# Tuning a helical minibinder against a ring-cleavage dioxygenase

The target is a protein containing the subunit B domain of class III extradiol dioxygenases, a family of enzymes that open aromatic rings.

Target sequence: MNSKKLPTLFIPHGGGPCFFMDWPGDPHMWDRMADFLRGVDAAVGTRPKAILIISGHWEEDEFTVGSNPQPSLIYDYQGFPAHTYALTYPAPGAPELAARVQNLLVEAGLPAQLDTQRGWDHGVFIPLKVMYPNADVPIVQLSMKKGLDTATHLRAGQALQALREEGVLIIGSGMSFHNMRGFSPAYKDASQQFDDWLANMATQEEAARNTLLQHWQDAPHARQVQPHPDHLLPLMVAAGAAGSDKGRRIFEDTVMNVVVSAIAFGDME

The binding site is built almost entirely from loops, which mix aromatic residues, methionines, prolines and glycines with polar and charged side chains. The binder has 69 residues and three helices.

Starting design: SEVEELRERARKLFENLKKLRDENEDEDDEIFDLVEEAFKKNGDSDDEEVLPALIQFLYIVLMFYSTPR

This is the structural model for those sequences.
């Protein structure tokens, strides 16, 4: 009953508050992504005791774990419709889990600290408001480490594997395409080829998968798709936490002319 | 709604981008040149497809100027 091993996820968090506004030009631009996110809880099959989430929007000199028991929101988007700055997501934090996350990282040789104040950026609360709308699952956010070193983030994920047997759903929140200049039809094929590489990587045995991820810059069009990999690196933590579990692409869509996707490792319906 | 509302939204987004460029340590003059060019060319358009496309482009750039740190 307890101790069912939960999957790890890499999910697209969209563009700003995109799921909660009328998108210019195409009001349905984000509908399929929102439908996917709404289906995640059911597909996981077991309501998690807590969520550990890594967002592309938080980097620190050392790994930092949010431990505010009742985090506020950081509306870290600008120029969007006024009502999007009134969105709420009153989910509690989980200070005891945050301390355990810190301890697991330190035991793995990764310096880690707690932040008792920081609220959640939109890479956390926007997708979670769609996935877990009742705001009743406690959440801990883990920062990325500046430098965005793949091996370091894979190691962080590996240190956190045990949490999956403790009712913790580990989520990397980012985007499989993240190039400001590339949301155009000219990048459709490049985004598809990079995304197909991600899908193939996810199906590999752990050692081969880790090797592919450590050399992700050799993937087709990698520099064009991820010129700054801050929205890809959350995948490294999810993949590290997957251990020997294989993954698969569980969602694929075209938004703003480019292919984006989600990946799960382990059991997922 | 109305074309004039779309123009005003585009103008506000452009003004926000100018402010963010001035405040951002990682200033990208090339992207802001593209933003200025796009707004100069399209900001006064009457075309129902051009203004929403401009606004989407400006949202894309604003997403990259977010400050989550």
């Amino acid at each position: 009953m307890n101790s069912k091993k939960l999957p790890t996820l890499f999910i697209p968090h969209g563009g700003g508050p995109c799921f909660f506004m009328d998108w210019p030009g195409d009001p349905h631009m984000w509908d399929r992504m929102a439908d996917f996110l709404r289906g995640v809880d059911a597909a996981v099959g077991t309501r998690p005791k807590a969520i550990l989430i890594i967002s592309g929007h938080w980097e620190e000199d050392e790994f930092t774990v949010g431990s505010n028991p009742q985090p506020s929101l950081i509306y870290d988007y600008q120029g969007f419709p006024a009502h999007t700055y009134a969105l709420t997501y009153p989910a509690p934090g989980a200070p005891e889990l945050a301390a355990r996350v810190q301890n697991l990282l330190v035991e793995a040789g990764l310096p880690a600290q707690l932040d008792t104040q920081r609220g959640w950026d939109h890479g956390v609360f926007i997708p979670l408001k769609v996935m877990y709308p009742n705001a009743d699952v406690p959440i801990v956010q883990l920062s990325m480490k500046k430098g965005l070193d793949t091996a370091t983030h894979l190691r962080a994920g590996q240190a956190l594997q045990a949490l999956r047997e403790e009712g913790v759903l580990i989520i990397g929140s980012g985007m499989s395409f993240h190039n400001m200049r590339g949301f155009s039809p000219a990048y459709k094929d490049a985004s598809q080829q990079f995304d197909d590489w991600l899908a193939n990587m996810a199906t590999q045995e752990e050692a081969a998968r880790n090797t592919l991820l450590q050399h992700w810059q050799d993937a087709p069009h990698a520099r064009q798709v991820q010129p700054h990999p801050d929205h890809l690196l959350p995948l490294m933590v999810a993949a590290g936490a997957a251990g020997s579990d294989k993954g698969r692409r569980i969602f694929e869509d075209t938004v703003m002319n480019v292919v984006v996707s989600a990946i799960a490792f382990g059991d997922m319906e | 709604s109305e074309v004039e509302e779309l123009r005003e939204r585009a103008r506000k987004l452009f003004e926000n981008l100018k402010k963010l460029r001035d405040e951002n340590e990682d200033e990208d003059d090339e992207i802001f040149d593209l933003v200025e060019e796009a707004f100069k060319k399209n900001g006064d358009s009457d075309d129902e497809e051009v203004l929403p496309a401009l606004i989407q482009f400006l949202y894309i750039v604003l997403m990259f100027y977010s400050t989550p740190r």

Binder helix 3 lies against the target's loops around Trp23, Phe80 and Met180. Helix 1 meets target Gln78 and Gly79, while helix 2 sits by target Met180 and Arg181. All structures and binding effects here are computed, not measured. Each candidate is compared with the baseline, the best design so far, and every mutation is in the binder.

## 1. Q56V+I60L+F64R+R69E

Q56V+I60L+F64R+R69E is predicted to bind more weakly than the starting design. On helix 3, Val56 cannot make the hydrogen bond that glutamine forms with target Trp23, and Leu60 loses target Met180. Binder Phe64 rests against target His178, Asn179, Met180 and Phe183, whereas arginine only grazes Met180. Position 69 has no stable contact either way. The helix 3 losses probably explain the drop, though their shares cannot be separated.

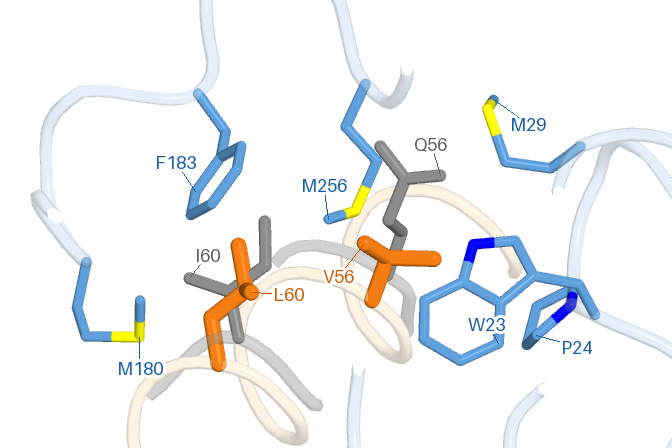
Q56V and I60L near target Trp23, Met180 and Phe183, with old side chains in gray, new ones in orange and target residues in blue. Dashes in these pictures mark polar contacts in a single prediction; the text counts only contacts that most of the models share.

## 2. L13Y+P52H+M63S+P68F

L13Y+P52H+M63S+P68F ranks far lower, and the binder can no longer be placed reliably. In the baseline, binder Leu13 meets target Gly79, binder Pro52 meets target Pro24 and Gly25, and binder Met63 meets target Gly15 and Phe80. Pro68, in the binder's tail, has no lasting contact. Larger rings may crowd the glycines, and serine may be too short and polar to replace methionine.

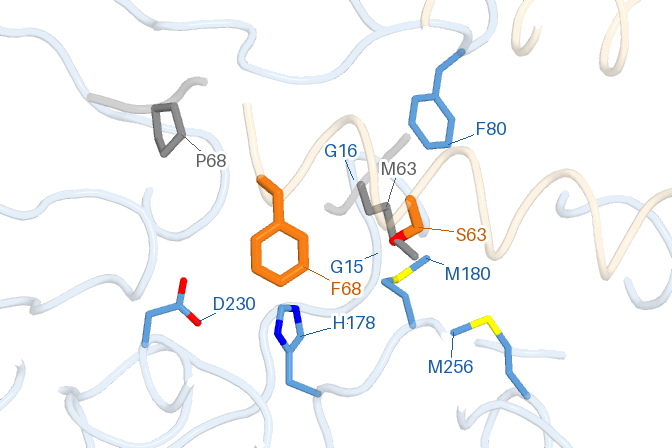
M63S and P68F, with target residues including Gly15, Phe80 and Asp230.

## 3. L34F+Y59F

L34F+Y59F is predicted to be very harmful, leaving no dependable bound structure. Leu34 on helix 2 only brushes target Arg181, but Tyr59 on helix 3 nestles among target Met21, Trp23, Pro24 and Phe80. Phenylalanine keeps that ring, so the trouble may be the missing hydroxyl, the added bulk at position 34, or both.

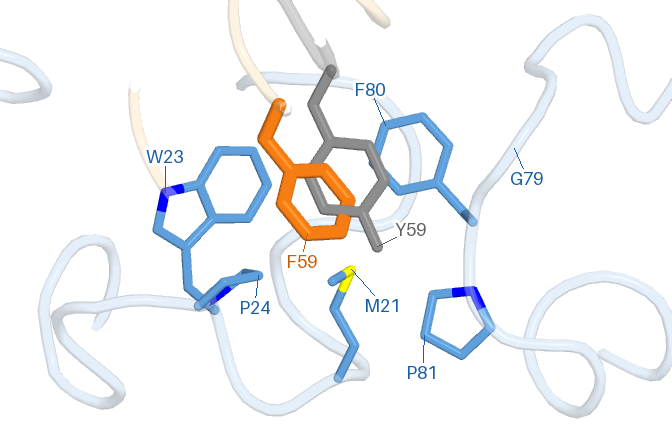
Y59F among target Met21, Trp23, Pro24 and Phe80.

## 4. N16V

N16V is predicted to bind more tightly and becomes the baseline. On helix 1, asparagine hardly reaches target Gly79, while valine settles against it. Glycine has no side chain to cover its backbone, and a compact nonpolar group plausibly fits that surface well.

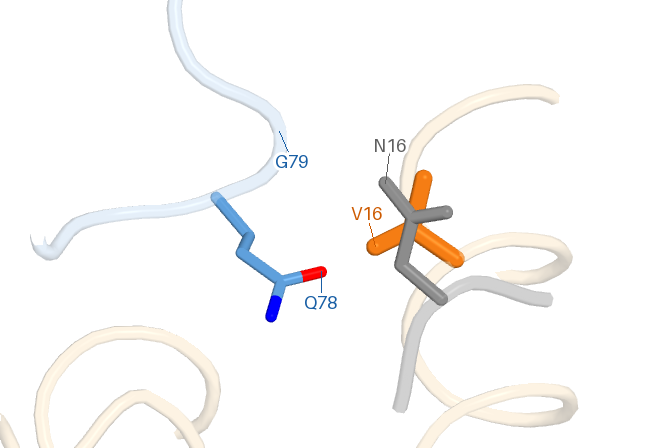
N16V beside target Gln78 and Gly79.

## 5. L13F+Y59Q

With L13F+Y59Q, the design ranks far lower and its position on the target becomes uncertain. Glutamine removes the binder's ring from the patch around target Trp23 and Phe80, while phenylalanine adds bulk where leucine meets target Gly79. Either could be responsible.

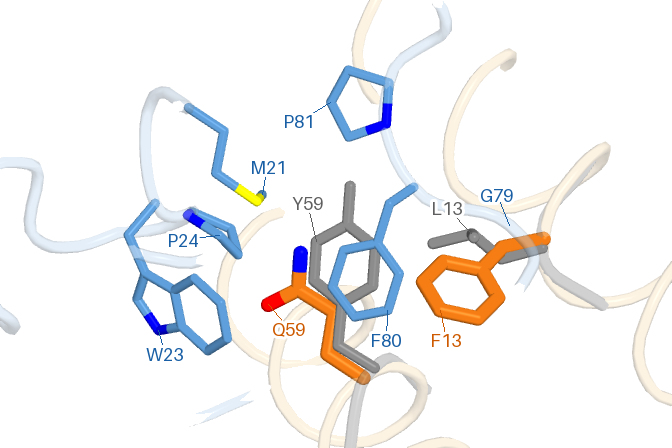
Y59Q and L13F laid onto the earlier design's pose, near target Trp23, Gly79 and Phe80.

## 6. V16I+E30P+I31M+V61I

V16I+E30P+I31M+V61I is predicted to be harmless but brings no gain, so the baseline stays. Binder Met31 and Ile61 both preserve contact with target Met180, and binder Tyr65 joins them. Meanwhile, binder Ile16 only skims target Gln78 and Gly79. Target Arg181 loses a faint contact with binder position 30 and its salt bridge with binder Asp28. The gains and losses may cancel.

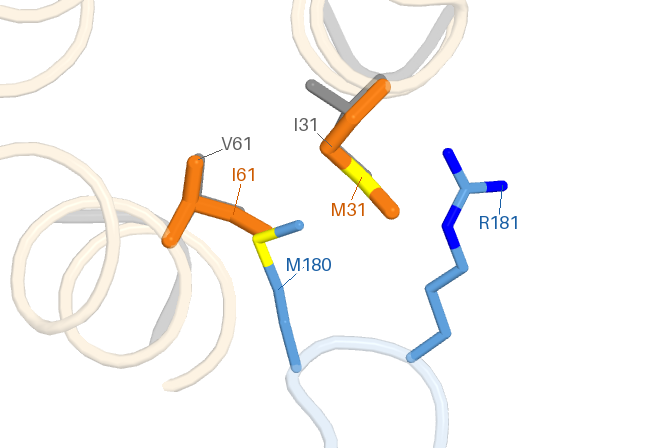
I31M and V61I next to target Met180 and Arg181.

## 7. I31Q+I55L+F64I+P68A

I31Q+I55L+F64I+P68A is predicted to bind much more weakly, with no trustworthy placement. Glutamine puts a polar group where binder Ile31 meets target Met180, and Ile64 removes the binder's broad ring beside target His178 and Phe183. These look more disruptive than the swap at position 55, by target Pro24, or the tail mutation, but none is tested alone.

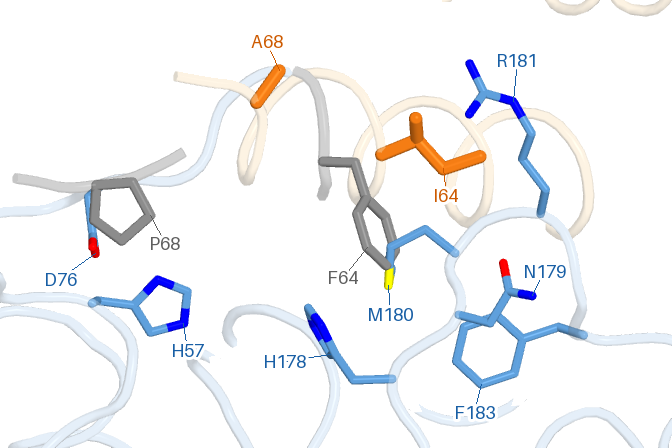
F64I and P68A, with target residues including His178, Met180 and Phe183.

## 8. V16A+L20I+I31L+M63Y

V16A+L20I+I31L+M63Y ranks far below the baseline, and no convincing complex emerges. Tyrosine may be too wide and rigid for the space binder Met63 occupies by target Gly15 and Phe80. The other mutations reshape side chains facing target Gly79, Gln78 and Met180, and could also contribute.

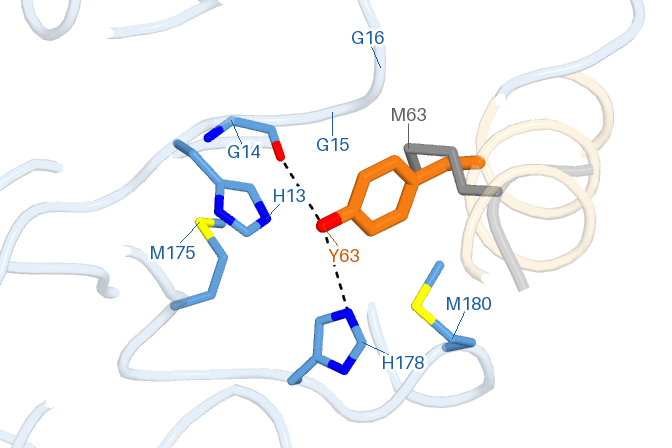
M63Y near target Gly15, Gly16, His178 and Met180.

## 9. L62A+T67E

L62A+T67E is predicted to be helpful, and both mutations carry forward. Alanine trims a helix 3 side chain that only brushes target Gln78 and Gly79, and binder Val16 now reaches that glutamine. In the tail, Glu67 lies against target His57, where threonine has no stable partner. Closer seating or the added contact may outweigh the expected repulsion between this glutamate and nearby target Asp230. The salt bridge from binder Asp28 to target Arg181 is lost, which suggests it is dispensable.

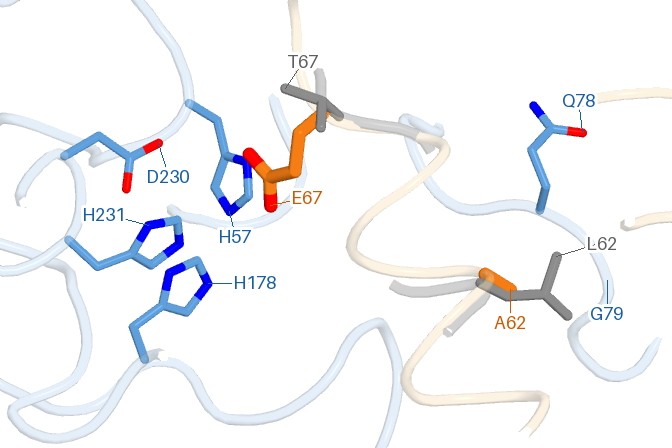
T67E and L62A with target His57, Gln78, Gly79 and Asp230.

## 10. E30R+I55L+F64H+E67L

Much weaker binding is predicted for E30R+I55L+F64H+E67L. On helix 2, Arg30 replaces a salt bridge to target Arg181 with two neighboring positive charges. Binder His64 retains only target Met180 among phenylalanine's partners, and binder Ile31 loses that methionine. The new leucines at 55 and 67 keep their contacts with target Pro24 and His57, respectively, so the charge reversal and the smaller, more polar ring are the likelier causes.

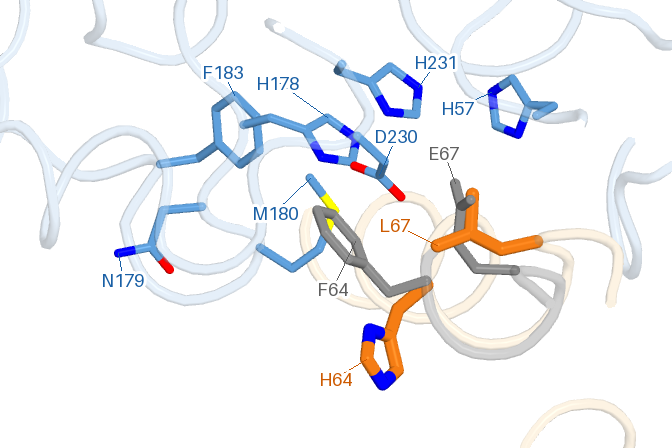
E67L and F64H near target His57, His178, Met180 and Phe183.

## 11. I31M

I31M ranks about level with the baseline and is not kept. This helix 2 side chain shifts from target Met180 to Arg181, while binder Met63 picks up target Met180. Binder Val16 and Phe64 each shed some contact. The interface appears able to rearrange around a different hydrophobic residue here.

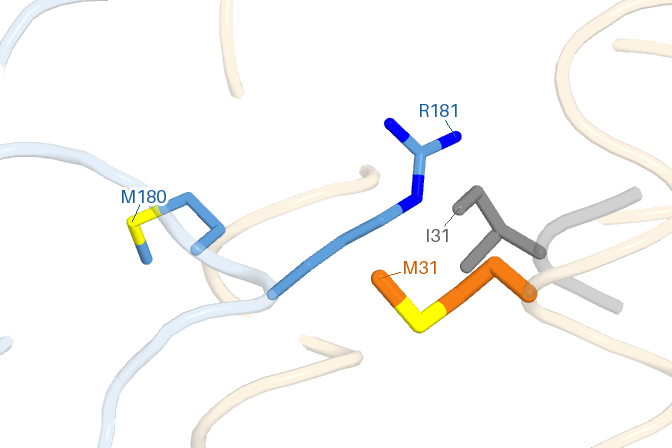
I31M beside target Met180 and Arg181.

## 12. M63V

M63V alone is predicted to be very harmful. Valine still touches target Phe80 but falls short of Gly15. Binder Gln56 trades its hydrogen bond to target Trp23 for one to the backbone of target Pro24, and binder Ile31 and Phe64 lose target Met180 and His178, respectively. New contacts from binder Leu34 and Ser66 do not compensate. Methionine's long, flexible chain seems to help seat helix 3.

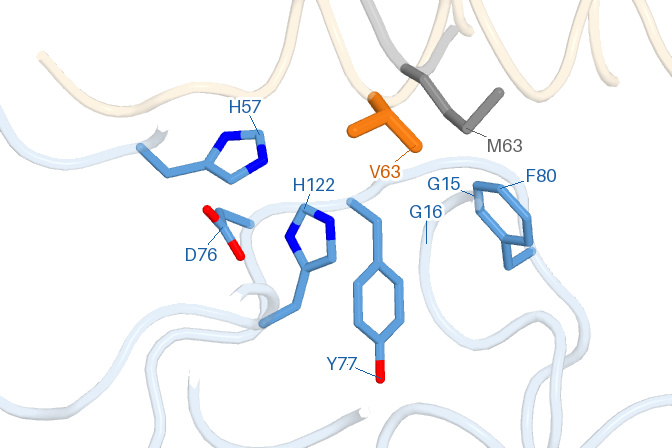
M63V with target Gly15, Tyr77 and Phe80.

## 13. K12R+M63V

K12R+M63V also ranks far lower. Position 12 on helix 1 holds no stable contact as lysine or arginine. Binder Val63 again loses target Gly15, and binder Gln56 moves toward target Pro24, this time leaving Met256. The repeated pattern points to the loss of methionine.

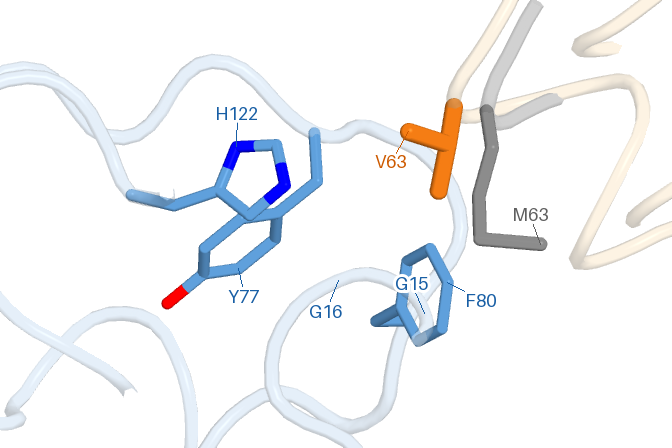
M63V near target Gly15, Gly16 and Phe80.

## 14. K12R+L13V+P52A+S66N

K12R+L13V+P52A+S66N ranks higher and becomes the baseline. Binder Val13 has only a light touch on target Gly79, less than leucine, and binder Ala52 keeps target Pro24 but loses Gly25. Position 66 stays marginal, and position 12 still has no partner. These contacts do not explain the gain. Alanine may favor the helix, but its effect is not isolated.

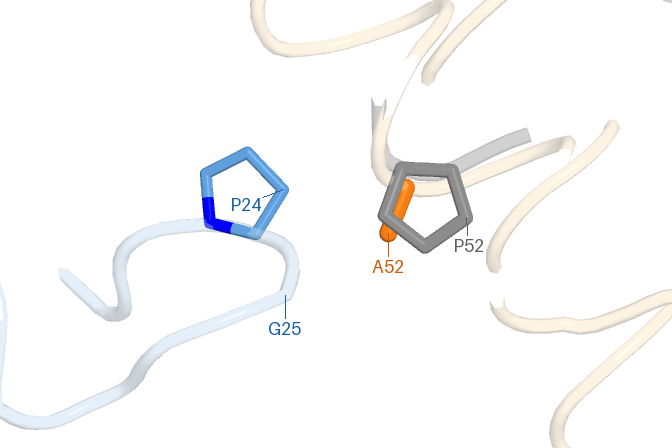
P52A beside target Pro24 and Gly25.

## 15. D44E+P68A

D44E+P68A is predicted to be harmful and is set aside. Binder loop position 44 makes no lasting contact before or after, while Ala68 gives up proline's glancing contact with target His228 and Asp230. So small a loss explains little, though removing proline may also loosen the tail.

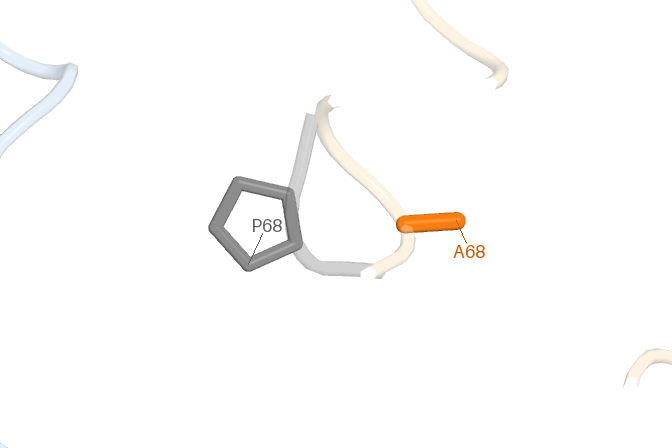
P68A, with no target residue close enough to be drawn.

## What this target wants from a binder

Candidate 14 is the best design overall and ranks far higher than the start. It carries K12R+L13V+N16V+P52A+L62A+S66N+T67E.

Final design: SEVEELRERARRVFEVLKKLRDENEDEDDEIFDLVEEAFKKNGDSDDEEVLAALIQFLYIVAMFYNEPR

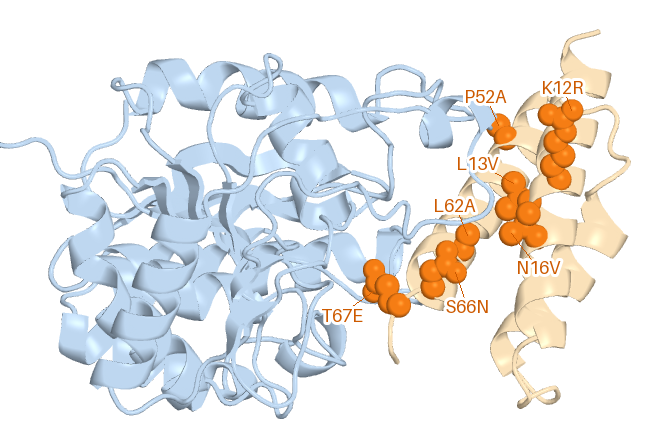
The final complex, with the target in pale blue, the binder in pale orange and side chains that differ from the start as orange spheres.

The final interface is confidently predicted, and its core on helix 3 is unchanged from the start. The predictions favor binder Gln56 for its hydrogen bond to target Trp23, binder Tyr59 among target Met21, Trp23, Pro24 and Phe80, and hydrophobic binder Ile60 and Phe64 against target Met180 and Phe183. The clearest preference is for a long, flexible methionine at 63, reaching target Gly15 and Phe80. Evidence for the other core positions comes from combined mutations.

Around that core, the predictions favor a compact valine at binder position 16 against target Gly79, isoleucine or methionine at 31, and glutamate over arginine at 30, opposite target Arg181. Alanines at 52 and 62 and glutamate at 67 belong to helpful combinations. The final model also has binder Arg9 hydrogen bonding to the backbone of target Asp22, and binder Arg69 pairing with target Asp230.

The predictions argue against shortening binder Met63 and, less directly, against replacing Tyr59 or Phe64 or putting an aromatic ring at 13. They favor preserving the core and refining the fit at its edges.